Point mutants of a nanobody against an Amycolatopsis PadR domain protein

The target is the transcription regulator PadR N-terminal domain-containing protein from Amycolatopsis.

Target sequence: MRAAREMDRLATTFLIGGTDARFTAVALRRDTGLRSSRMLPLLDEMKRLGWITTEWPETDPARAQCYYRLTERGREELSDA

Starting nanobody, numbered sequentially along the chain: QVQLVESGGGSVQAGGSLRLSCAASGTSLSDYTVGWFRQAPGKEREGVAALNYGAGSTYYADSVKGRFTVSLDNAKNTVYLQMNSLKPEDTALYYCAALPPDWPYVFIADEYAYWGQGTQVTVSA

Folding the sequences together gives this model.
């Protein structure tokens, strides 16, 4: 299934990055080759499942940059595949 | 699931003003880049304005700069497009749409994942 392969590319990117790795959406696009229109729903699903979380650096919200990070739960769930 | 609903469209005479709203459910719009697009009959959908809330950046097409303003009311989870000095060529179906936060290519429609159903704006000469 196309969606399963796309999720797999995204999950692999997070798993390779290690526990402390953080990714901007642009970096994820670059690393997976997924268009934003394909990637965003997958990221939102991973967030809903608790597999990833967003981080906003401690700066003015108008200048904050959003990073995605794999949670401990996400590492466990995706590694068992 | 993310849902976007536009409102505030209508008919107005040239020189008038309208404010469009894009309300979201299922997520906070502050976690997205929100774009406004429009499509007139027989034309391609074109980007009009965008707000990258995380970076505090706004973007405008040359044809609307100085006349349109995009903003976010975070408490209402709603993005607004204030349209002033409206012209007949602004007549179109207006859509809001969403990208990941901090996305730089805001006027490429194919990058947008979530789309509203549109609200009609008609400007009479």

All structures and binding outcomes here are computed predictions, not measurements.

With the starting design as the reference, mutation L99P in CDR3 makes predicted affinity fall sharply. The binder's Leu99 only grazes target Ser36 and Leu40, and the mutant cannot be placed on the target with confidence. So little contact hardly explains the drop; the leucine may instead support the shape of the loop.

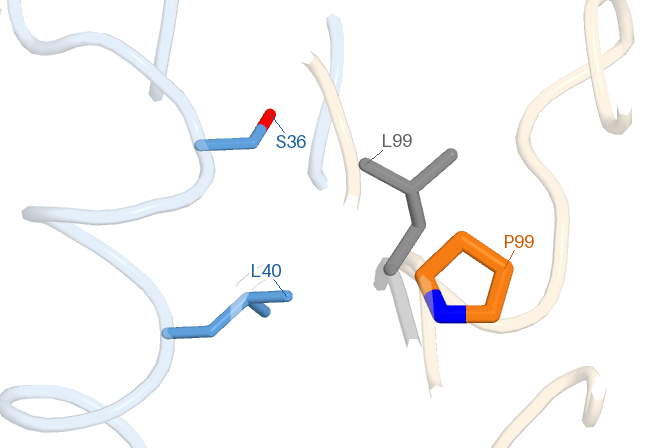
L99P near target Ser36 and Leu40, with the old side chain in gray, the new one in orange and target residues in blue. Throughout, dashed lines are the polar contacts of just the one model drawn; the text counts only contacts that most of the models share.

For P101G, also in CDR3, the predicted effect is strongly negative. The binder's Pro101 rests against target loop residues Trp56 and Cys66, while the glycine mutant has no reliable pose. Removing the ring probably costs both packing surface and backbone rigidity.

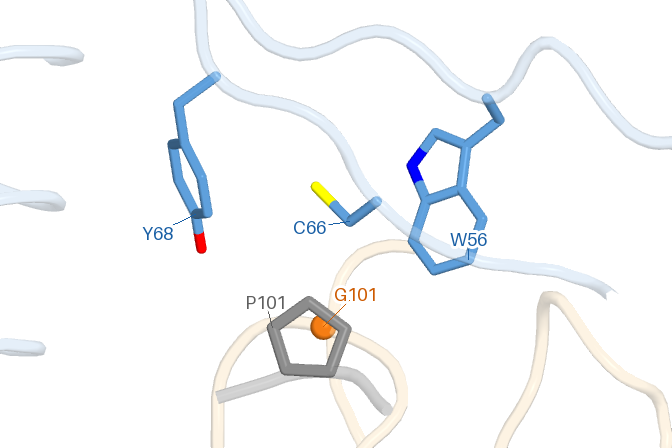
P101G with target Trp56, Cys66 and Tyr68.

A113I makes the modelled interaction much weaker. In the reference, Ala113 of CDR3 fits against Ser37, Leu40 and Pro41 on a target helix. No dependable complex emerges with isoleucine, which suggests that a space suited to a methyl group cannot take a branched side chain.

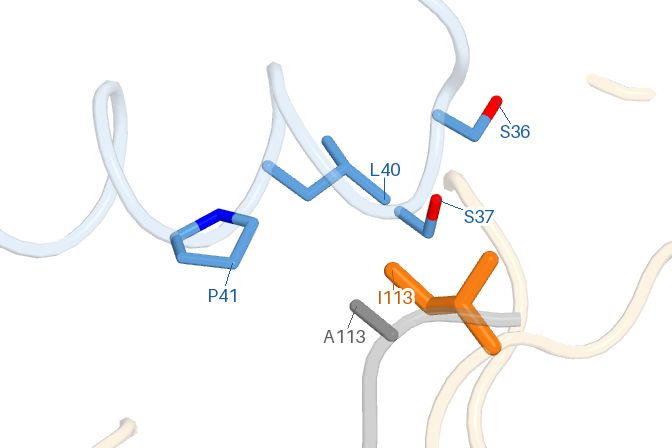
A113I with target Ser36, Ser37, Leu40 and Pro41.

With Y32F in CDR1, predicted affinity falls steeply. The binder's Tyr32 lies against target Leu40 and hydrogen-bonds to target Asp44. Phenylalanine keeps the ring but lacks the hydroxyl, and its binding mode is uncertain, so that hydrogen bond is likely important.

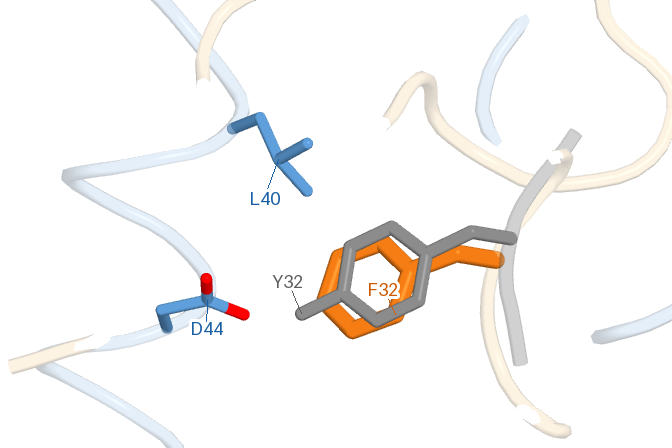
Y32F with target Leu40 and Asp44.

Mutant P100N leaves predicted affinity about the same. Pro100 in CDR3 contacts target Ala25, Ser36 and Leu40. Asparagine keeps the packing on Ala25 and Leu40 and forms a hydrogen bond to Ser36, while the binder's Trp103 loses target Met39. These changes may cancel, and the proline ring seems dispensable here. The starting design remains the reference.

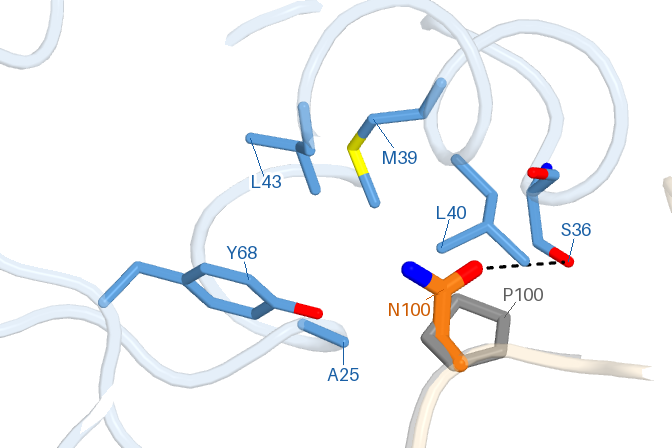
P100N with target Ala25, Ser36, Met39, Leu40, Leu43 and Tyr68.

L99W has a large negative predicted effect. The leucine's light touch on target Ser36 and Leu40 gives way to a complex too uncertain to interpret. As with proline, a side chain of very different shape may disturb how CDR3 sits.

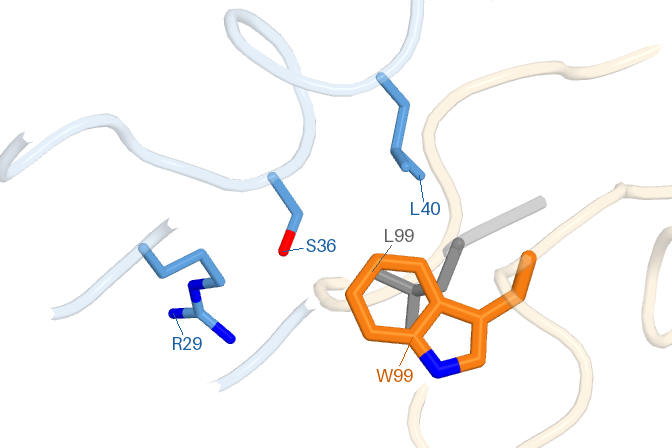
L99W with target Arg29, Ser36 and Leu40.

Under Y114Q, the modelled interaction is essentially unchanged. Tyr114 in CDR3 packs against target Leu40, Pro41 and Asp44 and hydrogen-bonds to Asp44; glutamine retains only the hydrogen bond. Elsewhere, binder Asp31 gains contacts with target Thr54 and Trp56, and binder Glu111 trades packing on target Ser36 for another hydrogen bond to it. Binder Trp103 and Pro104 lose target Met39 and Val26, respectively. The bond to Asp44 appears to matter more than the ring. The mutation is not kept.

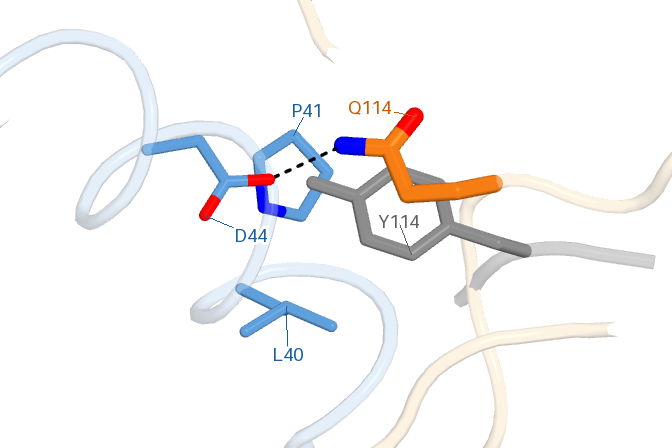
Y114Q with target Leu40, Pro41 and Asp44.

E111T sends predicted affinity far below the reference. Glu111 in CDR3 forms a salt bridge with target Arg29, packs against target Ser36, and hydrogen-bonds to Ser36 and Ser37, partly through its backbone. The mutant yields no trustworthy pose. Threonine is short and neutral, so it presumably cannot replace the salt bridge that helps hold this network.

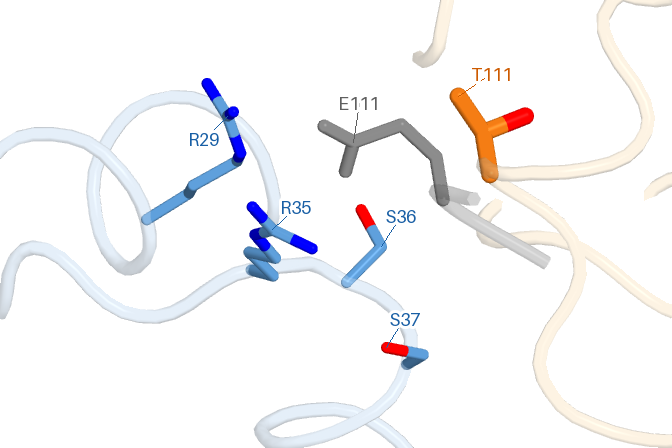
E111T with target Arg29, Arg35, Ser36 and Ser37.

The modelled interaction also gets far weaker with Y114D. The tyrosine's contacts with target Leu40, Pro41 and Asp44 have no clear replacement, since the mutant's position is unresolved. Unlike tyrosine and glutamine, aspartate normally cannot donate a side-chain hydrogen bond, and its negative charge would be expected to repel Asp44.

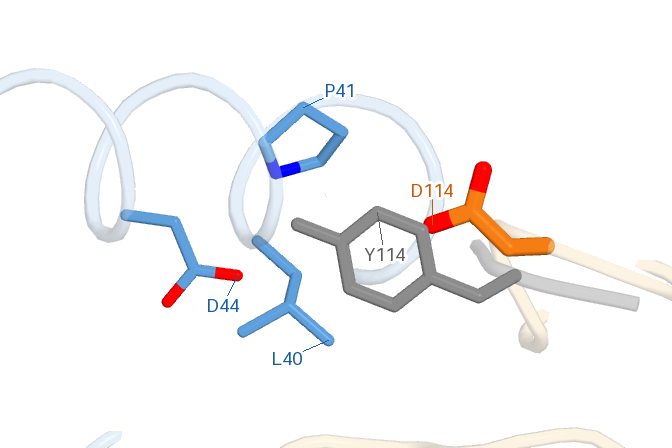
Y114D laid onto the reference pose, with target Leu40, Pro41 and Asp44.

For Y112T in CDR3, predicted affinity falls. Both side chains merely brush target Ser37, and the differences lie elsewhere. Binder Pro100 and Trp103 lose target Ala25, and binder Asp102 switches its hydrogen bond from the backbone of target Cys66 to that of Val26. Binder Thr27 and Asp31 pick up target Asp44 and Thr54, respectively. The tyrosine may help position the loop.

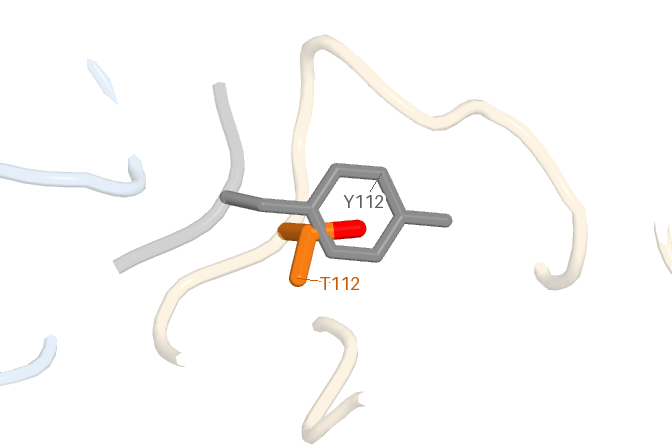
Y112T, with no target residue close enough to be drawn.

The predicted effect of L99Y is strongly negative. The tyrosine skims target Leu40 and no longer touches Ser36. Binder Glu111 gains a hydrogen bond to target Ser36, but binder Asp102 loses its bond to the target Cys66 backbone, and binder Trp103 comes away from target Ala25 and Ser36. Together with the proline and tryptophan mutants, this suggests that Leu99 keeps its CDR3 neighbors in place.

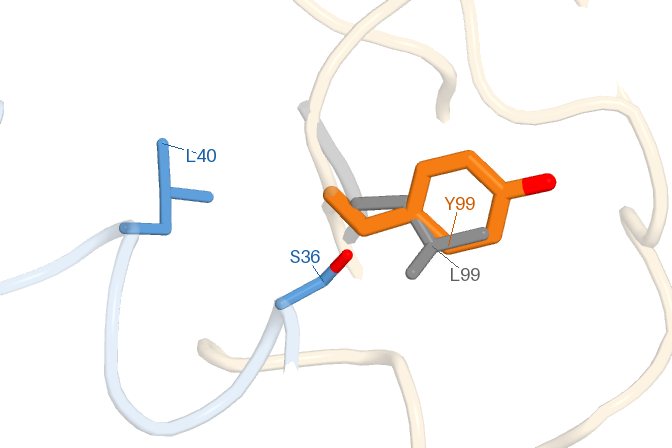
L99Y with target Ser36 and Leu40.

With D31E in CDR1, predicted affinity rises. The binder's Asp31 makes only glancing contact with target Lys47 and Trp56, whereas glutamate forms a salt bridge with Lys47. The charge is the same, so the extra methylene probably supplies the reach needed to pair with the lysine. This mutant becomes the reference.

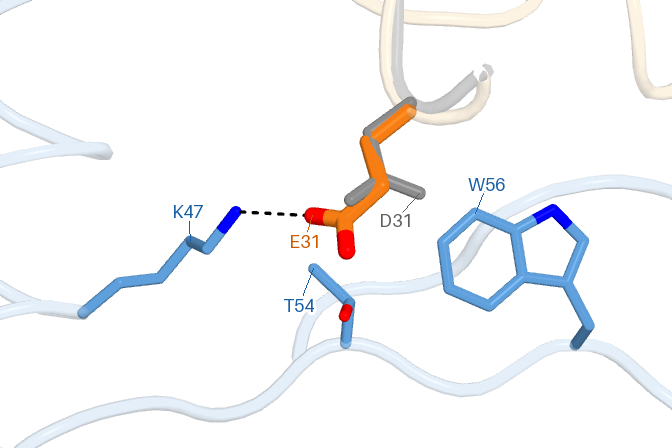
D31E with target Lys47, Thr54 and Trp56.

Adding P101S makes the modelled interaction much weaker. In this reference the proline packs against target Cys66; serine contacts Trp56 instead. Binder Asp102 and Glu111 lose hydrogen bonds to the backbones of target Cys66 and Ser36, respectively, and binder Pro104 leaves target Val26. As with glycine, a more flexible loop may hold its contacts less well.

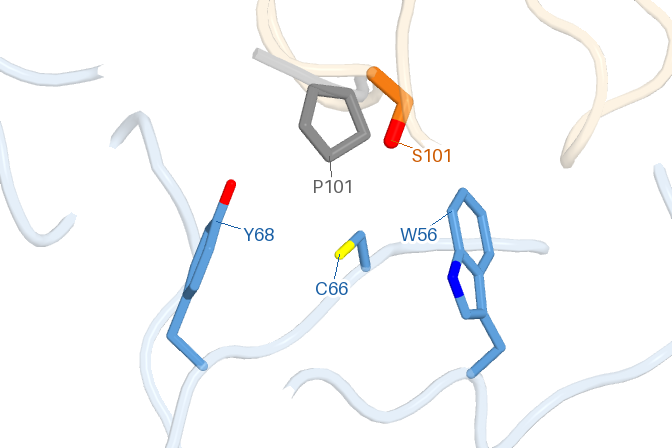
P101S with target Trp56, Cys66 and Tyr68.

Y32W brings a large fall in predicted affinity. Binder Tyr32 here packs against target Leu40 and Asp44 and hydrogen-bonds to Asp44, while the tryptophan mutant has no credible placement. Indole can donate a hydrogen bond, but from a bulkier ring and in another direction. Given the phenylalanine result, the site seems to need a hydroxyl just where tyrosine puts it.

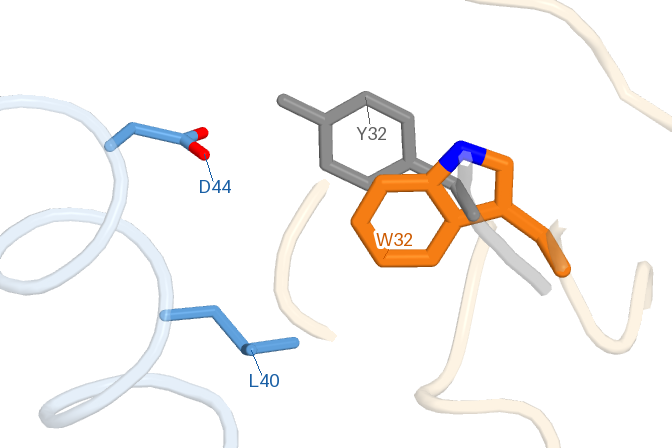
Y32W with target Leu40 and Asp44.

The modelled interaction gets stronger with P100F. Phenylalanine keeps the proline's contacts with target Ala25, Ser36 and Leu40 and extends to Met39, Leu43 and Tyr68. Binder Pro104 loses target Val26, and binder Glu111 exchanges its packing on target Ser36 and its bond to that backbone for a bond to the serine side chain. The ring likely fills a largely hydrophobic pocket that proline and asparagine occupy only partly. The reference is now D31E+P100F.

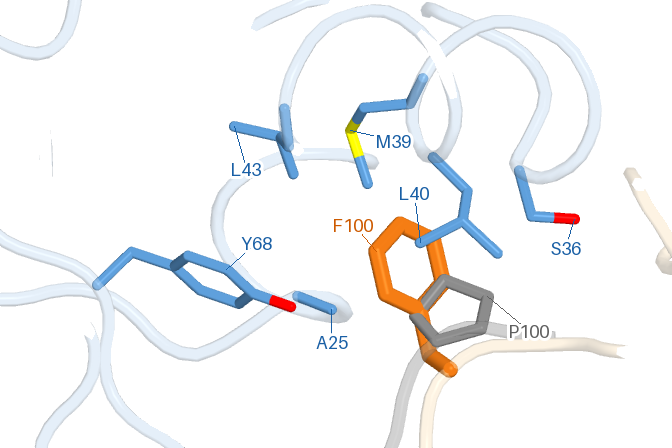
P100F with target Ala25, Ser36, Met39, Leu40, Leu43 and Tyr68.

A55S in CDR2 has a roughly neutral predicted effect. The binder's Ala55 has no consistent contact with the target, and serine comes only within grazing distance of target Pro61 and Ala64. A small change at the rim of the interface probably adds little, and it is not carried forward.

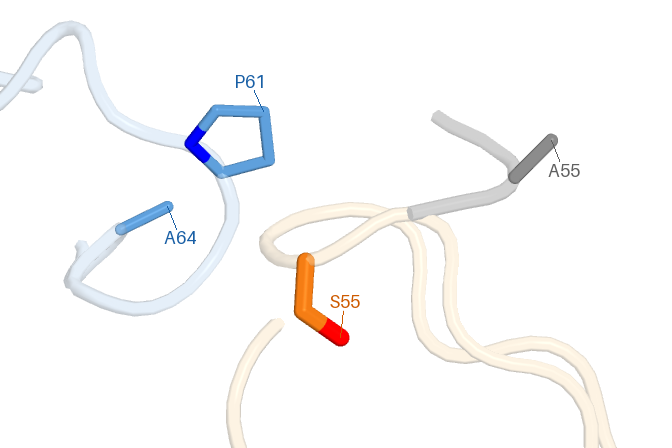
A55S with target Pro61 and Ala64, the old binder laid onto the new pose.

With P101M, predicted affinity falls. Proline and methionine both pack against target Trp56, so the contacts do not explain the difference. The drop is smaller than with glycine or serine, though against a different reference. Methionine may preserve nonpolar packing while lacking the proline's backbone restraint.

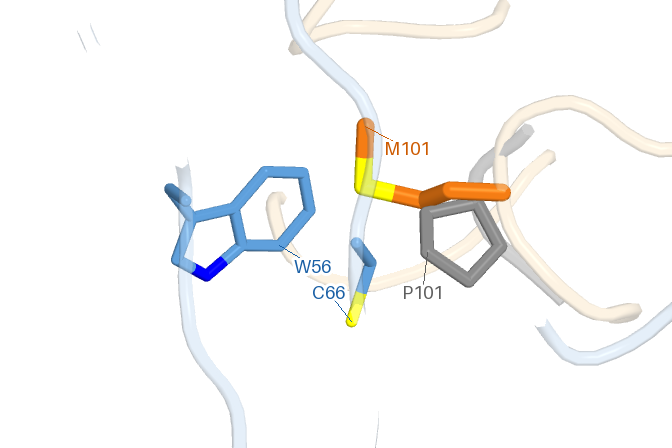
P101M with target Trp56 and Cys66.

The best design overall is D31E+P100F, with a confidently modelled interface and a predicted affinity far above that of the starting nanobody.

Final sequence: QVQLVESGGGSVQAGGSLRLSCAASGTSLSEYTVGWFRQAPGKEREGVAALNYGAGSTYYADSVKGRFTVSLDNAKNTVYLQMNSLKPEDTALYYCAALFPDWPYVFIADEYAYWGQGTQVTVSA

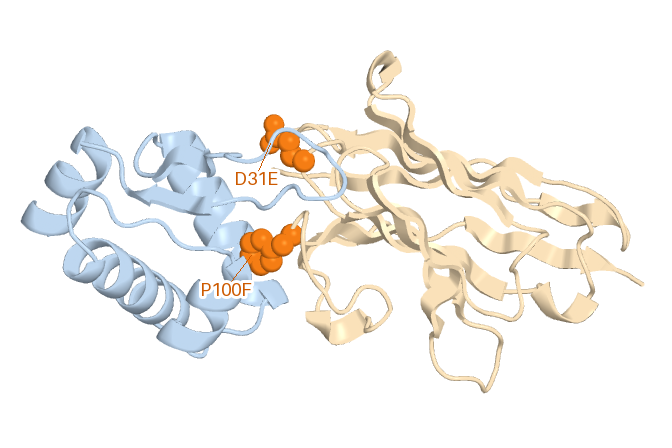
The whole final complex, with the target in pale blue, the binder in pale orange and the side chains that differ from the start as orange spheres.

The predictions favor a binder that covers the nonpolar patch around target Leu40 and pairs with the charges beside it. Binder position 100 does best with phenylalanine, reaching target Met39, Leu43 and Tyr68. Glutamates at binder positions 31 and 111 pair with target Lys47 and Arg29, respectively. Target Asp44 favors hydrogen-bond donors: tyrosine at binder position 32, and tyrosine or glutamine at 114. Binder position 113 favors a small alanine against the target helix, and 101 a proline beside target Trp56.

In the final model, binder Trp103 also packs against target Ala25, Val26, Arg29 and Ser36, binder Asp102 bonds to the target Cys66 backbone, and binder Tyr53 rests on target Trp56 and Ala64, though none of these binder positions is tested by mutation.

The predictions argue against a negative charge facing target Asp44, a short neutral residue at binder position 111, extra bulk at 113, and other aromatics at 32. They also favor keeping binder Leu99, Pro101 and Tyr112, which make modest contact with the target but appear to hold CDR3 in shape.